Student: The target is a lysophospholipid acyltransferase family protein from Verrucomicrobiales.

Target sequence: MAWTIRFRVEDRCGFTKQGGIGRPLIWCIWHNRMLALAMARVRVYPSRKGVVLTSASHDGAALASAVKVIGVGAVRGSTSRRGAAALKQMMRCLNDGLDVGVTPDGPRGPRYELNAGLLKLAQATGAPLMCFHARFEHALRLRTWDRFVIPLPFSKVHIVFDELLDVPRGLDDDSFEARRRDVEERMRAGVDDLDLPAHDHSRRKKNRRGGARRV

Starting minibinder: EEEEEYDDDDDDDEEDLLIFLLIIYFALVKAASEILDAAEEAEEESEDDDDDDDSGGEISEKIAKEIDRFMKIVKRIVRIWIRAFLRWFRRR

Computed backbone of the complex, before any changes:
């Protein structure tokens, strides 16, 4: 009997079926759900191989170290600054048969805002995009930029492997942005805490644009 | 005939212990990363800009506040989950 947490799994793409999905996937994962991803790997999908894109920041290094405990590799880089190099490395990982996880709101947020780099990877590689969702019956949400989620004991965690999406080549800028917004809305619909205040690092970042008010 | 013991029960216990350890580990790692990011940001501001905090004492006090804040968060998480572990262990 599980004394830690209870998983409820909703599989919209056949990810957990026998045989599974026989090709690599790009995972879209909110930064604050990385613990849920790690726990799900232990209980639900132990056999898939993959890497997670992490930034060069301390937050990215910490996530890379954490996922290595469960046998998930890491690619270091930023979709915003070293995008071409990180993109090429992730493409190589997908070609080698590895899943690639991307946290499109990390490392500095804002929380629940989806960076376009995820869609550029899907477009360039043709790999299917899978949104990973986690909702929590009872949890602590840390006072961090991402409101990182720690479940409480004996509670349910609802995991969703969403339907596969593709991002076709040849989209004009408006169509690409429409696709980015659609994925963002899907990812936001999968959370249970949209209305929590963006208080910590997100507020500091906004305060910096309005001028430094305090330290 | 049935040489397979109920290893599935042992595997479930191992999975639960690993999940427990992951929760503790991620809490620690997240707290450490936030403290280190705060320290790096303070150092960059003192080098590039006169945010009027050009003393080492002010930077150290800011970092100490971040350490205290995240130590309280980690302590709460650890207390909650250690209590759950002890309840499970005592019932075995």
């Amino acid at each position: 009997m599980a004394w830690t947490i209870r998983f409820r799994v909703e599989d919209r793409c056949g990810f957990t079926k026998q045989g599974g999905i026989g090709r690599p996937l790009i995972w879209c994962i909110w930064h604050n759900r990385m613990l849920a991803l790690a726990m799900a790997r232990v209980r639900v999908y132990p056999s898939r191989k993959g890497v997670v894109l992490t930034s060069a920041s301390h937050d990215g290094a910490a996530l890379a170290s954490a996922v290595k405990v469960i046998g998930v590799g890491a690619v270091r880089g930023s979709t915003s600054r070293r995008g071409a190099a990180a993109l090429k490395q992730m493409m190589r990982c997908l070609n080698d048969g590895l899943d690639v996880g991307v946290t499109p709101d990390g490392p500095r947020g804002p929380r629940y805002e989806l960076n376009a780099g995820l869609l550029k990877l899907a477009q360039a590689t043709g790999a299917p995009l899978m949104c990973f969702h986690a909702r929590f019956e009872h949890a602590l949400r840390l006072r961090t930029w991402d409101r990182f989620v720690i479940p409480l004991p004996f509670s349910k965690v609802h995991i969703v492997f969403d339907e596969l999406l593709d991002v076709p080549r040849g989209l004009d800028d408006d169509s690409f942005e429409a696709r980015r917004r659609d994925v963002e809305e899907r990812m936001r619909a999968g959370v249970d805490d949209l209305d929590l205040p963006a208080h910590d690092h997100s507020r500091r970042k906004k305060n910096r644009r309005g001028g430094a008010r305090r330290v | 005939e049935e040489e397979e013991e109920y290893d599935d029960d042992d595997d479930d216990d191992e999975e639960d212990l690993l999940i427990f350890l992951l929760i503790i580990y991620f809490a620690l790692v997240k707290a450490a990363s936030e403290i280190l990011d705060a320290a790096e940001e303070a150092e960059e501001e003192s080098e590039d800009d006169d945010d009027d905090d050009d003393s080492g004492g002010e930077i150290s006090e800011k970092i100490a506040k971040e350490i205290d804040r995240f130590m309280k968060i980690v302590k709460r998480i650890v207390r909650i989950w250690i209590r759950a572990f002890l309840r499970w262990f005592r019932r075995r």

Every outcome here comes from scoring predicted structures, so neither structures nor outcomes are measured.

What do the binder mutations E5P and I23V do in round one?

Tutor: E5, in a loop, has no lasting target contact; I23, in helix 1, rests against target L35 and M39. The pair ranks higher than the start and becomes the reference for subsequent mutations. P5 stays free, while V23 only grazes target L35, M39 and I150. These contacts don't explain the gain.

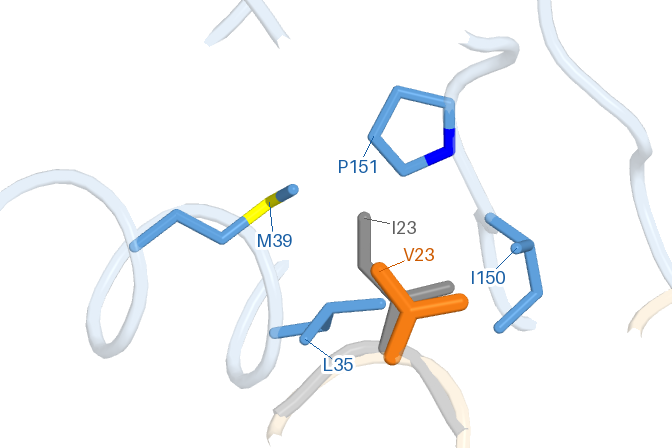
I23V beside target L35, M39 and I150, with the old side chain gray, the new one orange and target residues blue. In every panel, a dashed line is a polar contact in that particular model; a bond that most other predictions lack is treated as absent in the text.

Student: What about Y25A with W81F?

Tutor: Y25, in helix 1, hydrogen-bonds to target S65 and touches A66 and V69. W81, in helix 2, meets target W3, T4, I5, L152 and P153 and hydrogen-bonds to P151's backbone. The predicted effect is strongly negative. A25 loses its contacts, F81 keeps only target W3, L152 and P153, and the binder shifts. Both mutations remove packing and a hydrogen bond, so either could be responsible.

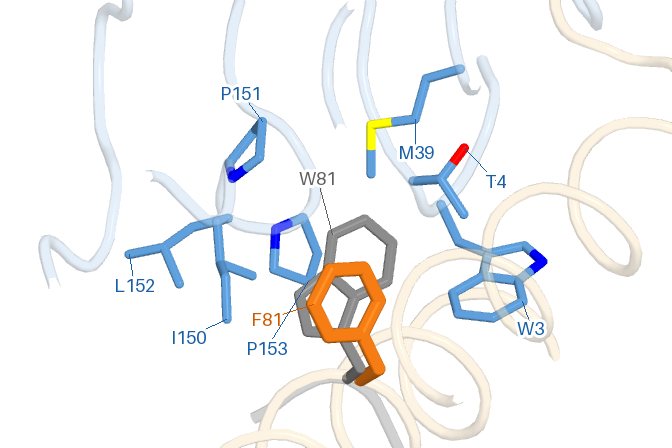
W81F with target W3, P151, L152 and P153.

Student: And Y25F, K30Q and E41K, all in helix 1?

Tutor: Y25 bonds to target S65, K30 forms salt bridges with target D59 and D146, and E41 has no steady partner. This variant is inferior by the score. F25 retains its packing without the hydrogen bond, and neutral Q30 touches target L142 and F148 without the bridges. Those polar losses plausibly account for the decline.

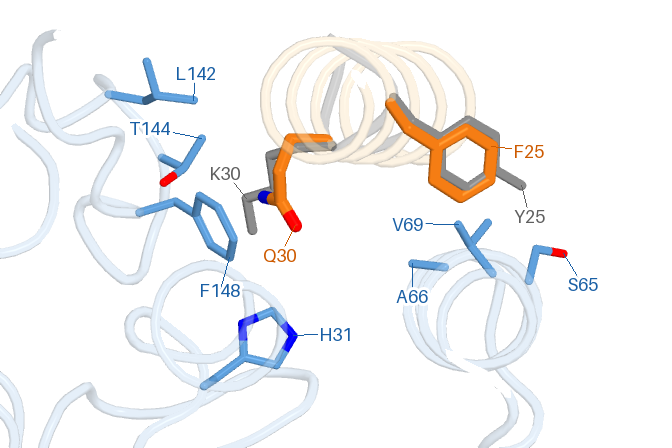
K30Q and Y25F with target S65, V69, L142 and F148.

Student: How do K65E and A84I fare in helix 2?

Tutor: K65 makes no stable contact, whereas A84 nestles against target W3, P153 and F154. The design ranks far lower, and its placement is too uncertain to read contacts. Isoleucine may crowd a space suited to alanine, though the charge reversal could also matter.

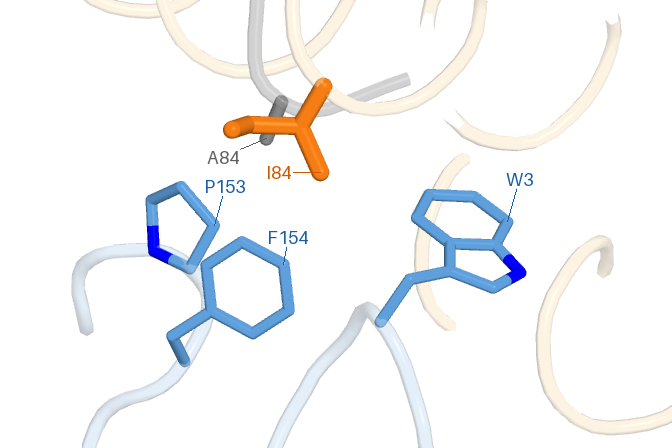
A84I with target W3, P153 and F154.

Student: What follows from L18F, E40Y and R69Q?

Tutor: In helix 1, L18 touches target V42 and E40 hydrogen-bonds to target H58. In helix 2, R69 bonds to target H199 and R143's backbone. The combination is computed to be very unfavorable. F18 additionally reaches target V69 and I70, but Y40 meets H58 without a hydrogen bond and Q69 disengages. The extra nonpolar contact apparently cannot offset the lost bonds.

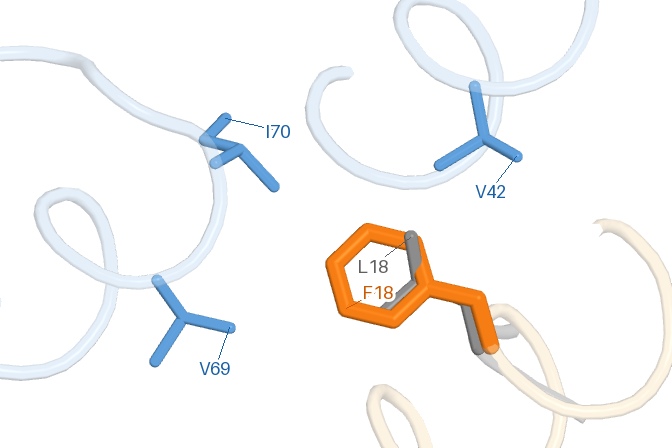
L18F with target V42, V69 and I70.

Student: Round six brings D12F, D16T and K30Q. What happens?

Tutor: In helix 1, D12 brushes target M1, while D16 hydrogen-bonds to target T4 and W3's backbone and pairs with R43. K30 bridges target D59 and D146. The result is far inferior by the score, with no dependable binding arrangement. Removing charge pairs at separate sites is a likely cause.

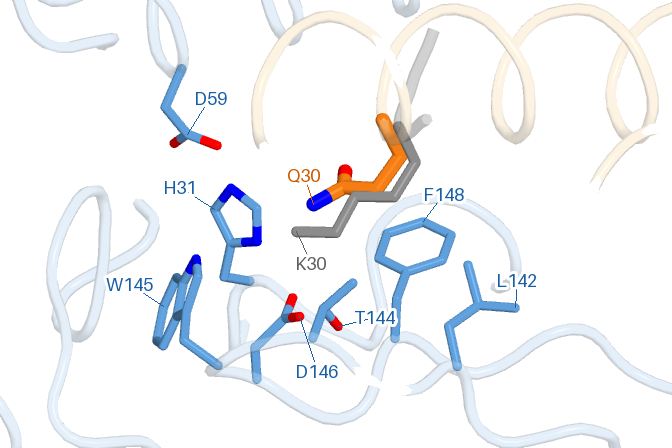
K30Q with target D59, T144, D146 and F148.

Student: What of I19N plus K65R?

Tutor: I19, in helix 1, lies against target T4, M39 and V42; K65 has no regular partner. The predicted effect is sharply negative, and the binder cannot be placed reliably. Polar asparagine probably suits that largely greasy patch poorly, although it isn't tested alone.

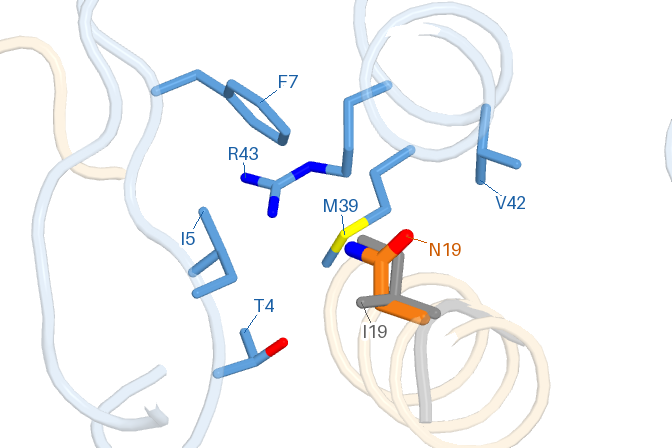
I19N with target T4, M39 and V42.

Student: And E41D, R69M and F85T?

Tutor: E41 is unengaged, R69 bonds to target R143 and H199, and F85, in helix 2, leans on target W3. This set ranks much lower, leaving the complex uncertain. Methionine cannot replace arginine's hydrogen bonds, and threonine offers tryptophan no aromatic surface; either may contribute.

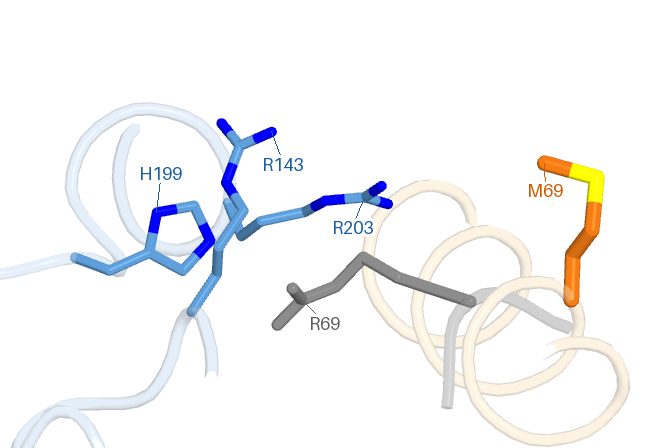
R69M, overlaid on the earlier design's pose, with target R143, H199 and R203.

Student: How about D37Y, E41W and I80W?

Tutor: D37, in helix 1, skims target H58, E41 is free, and I80, in helix 2, contacts target L152 and P153. The change is computed to be unfavorable. Y37 reaches target H201 and S202, W41 grazes target R204, and W80 keeps isoleucine's partners. Meanwhile, binder K30 loses its salt bridge to target D146, which may help outweigh the additions.

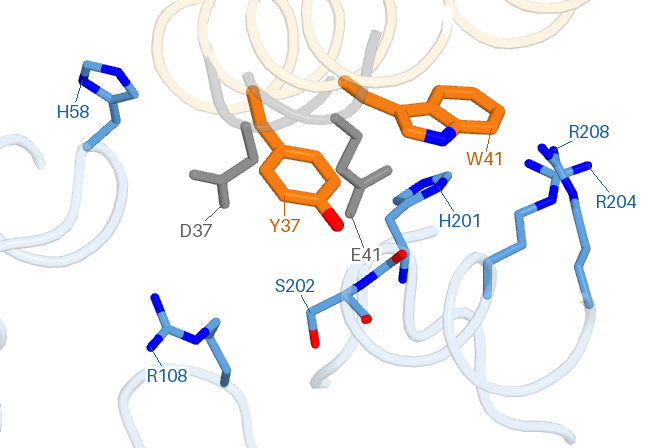
D37Y and E41W with target H58, H201, S202 and R204.

Student: What do I19T and I80Q give?

Tutor: I19 sits against target T4, M39 and V42, and I80 against target L152 and P153. By the score, the pair is markedly inferior, and no trustworthy pose emerges. Making both hydrophobic contacts polar probably undermines packing along both helices.

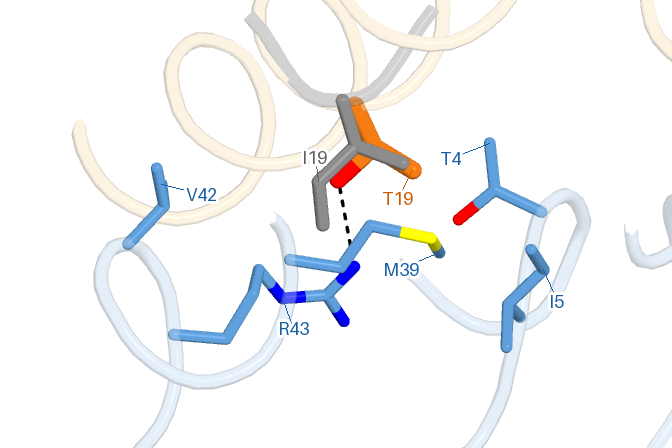
I19T with target T4, M39 and V42.

Student: Round eleven combines D16N, E45L and F85V. How does it compare?

Tutor: D16 pairs with target R43 and contacts A2, W3 and T4. E45, in helix 1, lacks a steady partner, and F85 touches target W3. The variant ranks far below the reference. N16 hydrogen-bonds to target T4 and R43 but forms no salt bridge, and V85 still meets W3. The missing charge or the smaller side chain could explain it.

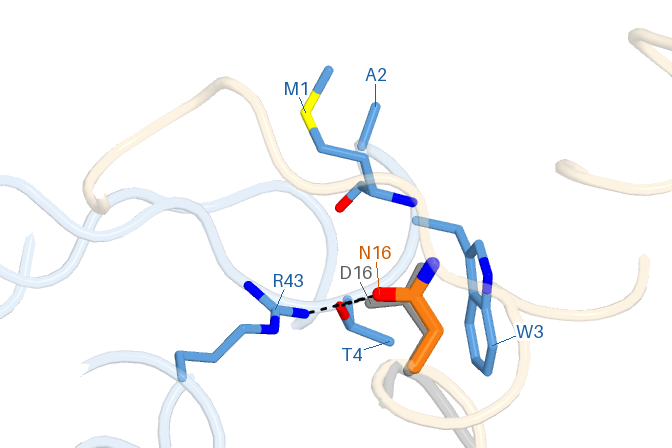
D16N with target W3, T4 and R43.

Student: And E34I with W81L?

Tutor: E34, in helix 1, touches target T144 near the similarly charged D146. W81 spans the target patches around W3 and P153. The predicted effect is heavily negative, with no reliable placement. Any relief of repulsion seems insufficient, perhaps because leucine lacks tryptophan's broad ring and hydrogen-bond donor.

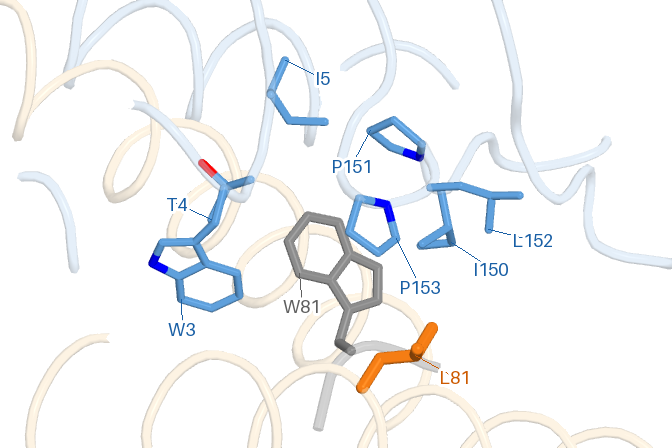
W81L, overlaid on the earlier design's pose, with target W3, P151 and P153.

Student: What comes of V29L, E41Q and F85V?

Tutor: V29, in helix 1, contacts target A62, E41 has no fixed partner, and F85 meets target W3. Together they are computed to be highly unfavorable. L29 adds target S65 and A66, and V85 retains W3, so the contacts offer little explanation. Still, every variant replacing F85 falls steeply, suggesting that its ring matters.

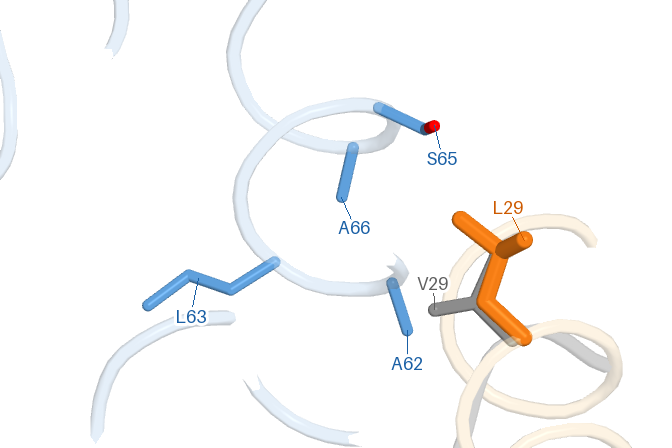
V29L with target A62, S65 and A66.

Student: How do D16S and L22M do?

Tutor: D16 engages target A2, W3, T4 and R43; L22, in helix 1, lies against target A38, V69 and I70. This design ranks lower. M22 finds target L35, A38, M39 and I70, but S16 keeps only W3. Losing aspartate's salt bridge and hydrogen bonds seems the likelier cost.

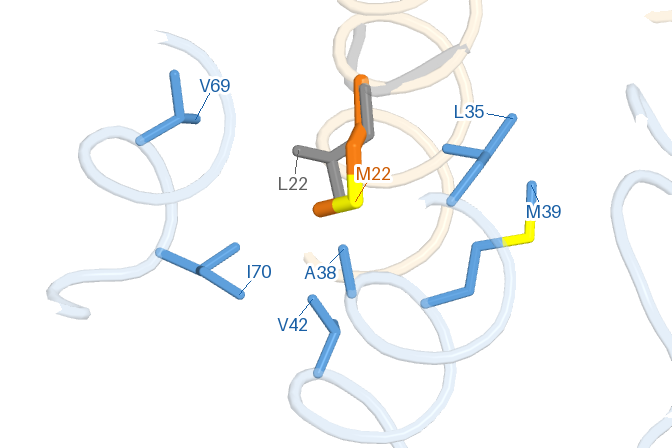
L22M with target L35, A38, M39 and I70.

Student: What about Y25K, E40D and F70E?

Tutor: Y25 contacts target S65, A66 and V69, E40 bonds to target H58, and F70, in helix 2, touches target T144. The predicted effect is positive, and this becomes the reference. K25 preserves tyrosine's packing and its bond to S65, D40 still bonds to H58, and E70 has no lasting contact. Lysine's long chain and polar tip apparently do both of tyrosine's jobs, unlike alanine or phenylalanine, but no single mutation can be credited with the gain.

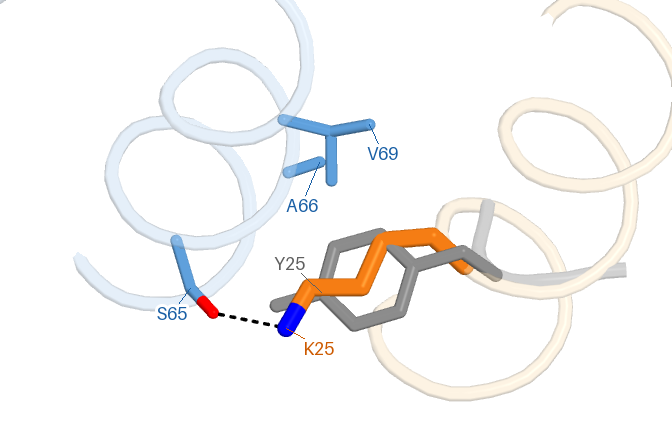
Y25K with target S65, A66 and V69.

Student: And E15D, E66L and R69D on that reference?

Tutor: E15, in helix 1, touches target V42 and pairs with R43. In helix 2, E66 grazes target R214, and R69 sits near that same positive charge. The ranking is essentially unchanged, so the reference stays. D15 loses its salt bridge, L66 is unengaged, and D69 gains a bridge to target R143. Loss and gain may cancel.

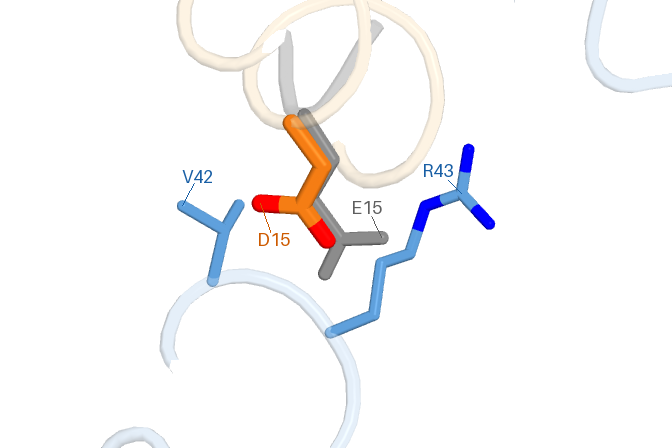
E15D with target V42 and R43.

Student: Which design is best overall?

Tutor: The one from round fifteen, carrying E5P, I23V, Y25K, E40D and F70E. It is superior to the start by the score, and its interface is predicted with confidence.

Its sequence: EEEEPYDDDDDDDEEDLLIFLLVIKFALVKAASEILDAADEAEEESEDDDDDDDSGGEISEKIAKEIDREMKIVKRIVRIWIRAFLRWFRRR

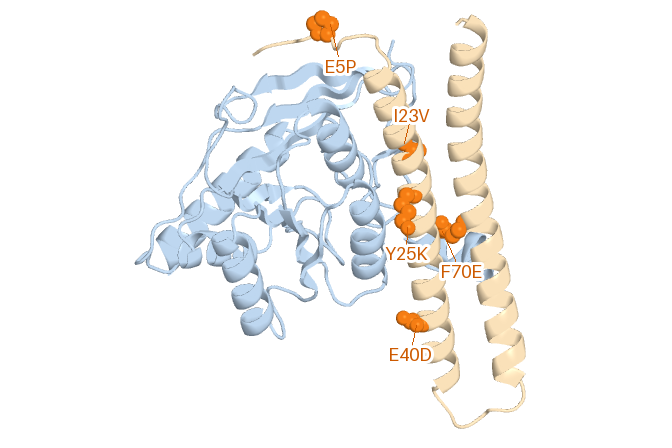
The whole final complex, with the target pale blue, the binder pale orange and side chains differing from the start as orange spheres.

Student: So what does this target want from a binder?

Tutor: The predictions favor a hydrophobic face flanked by charge pairs, though grouped mutations leave individual roles inferred. On helix 1, nonpolar L18, I19, L22 and the unvaried F26 cover the target surface around A38, M39, V42 and I70. Acidic E15 and D16 pair with target R43, and basic K30 with target D59 and D146. Binder position 25 suits a long side chain that can hydrogen-bond to target S65, and position 40 an acid that bonds to target H58.

On helix 2, they favor nonpolar I80, the large ring of W81, small A84 and aromatic F85 against the target patch formed by W3 and L152 to F154. They argue against polar residues at binder positions 19 and 80, neutralizing D16 or K30, shrinking W81 or F85, and enlarging A84. Added bulk tends to rank lower when existing salt bridges or hydrogen bonds disappear with it.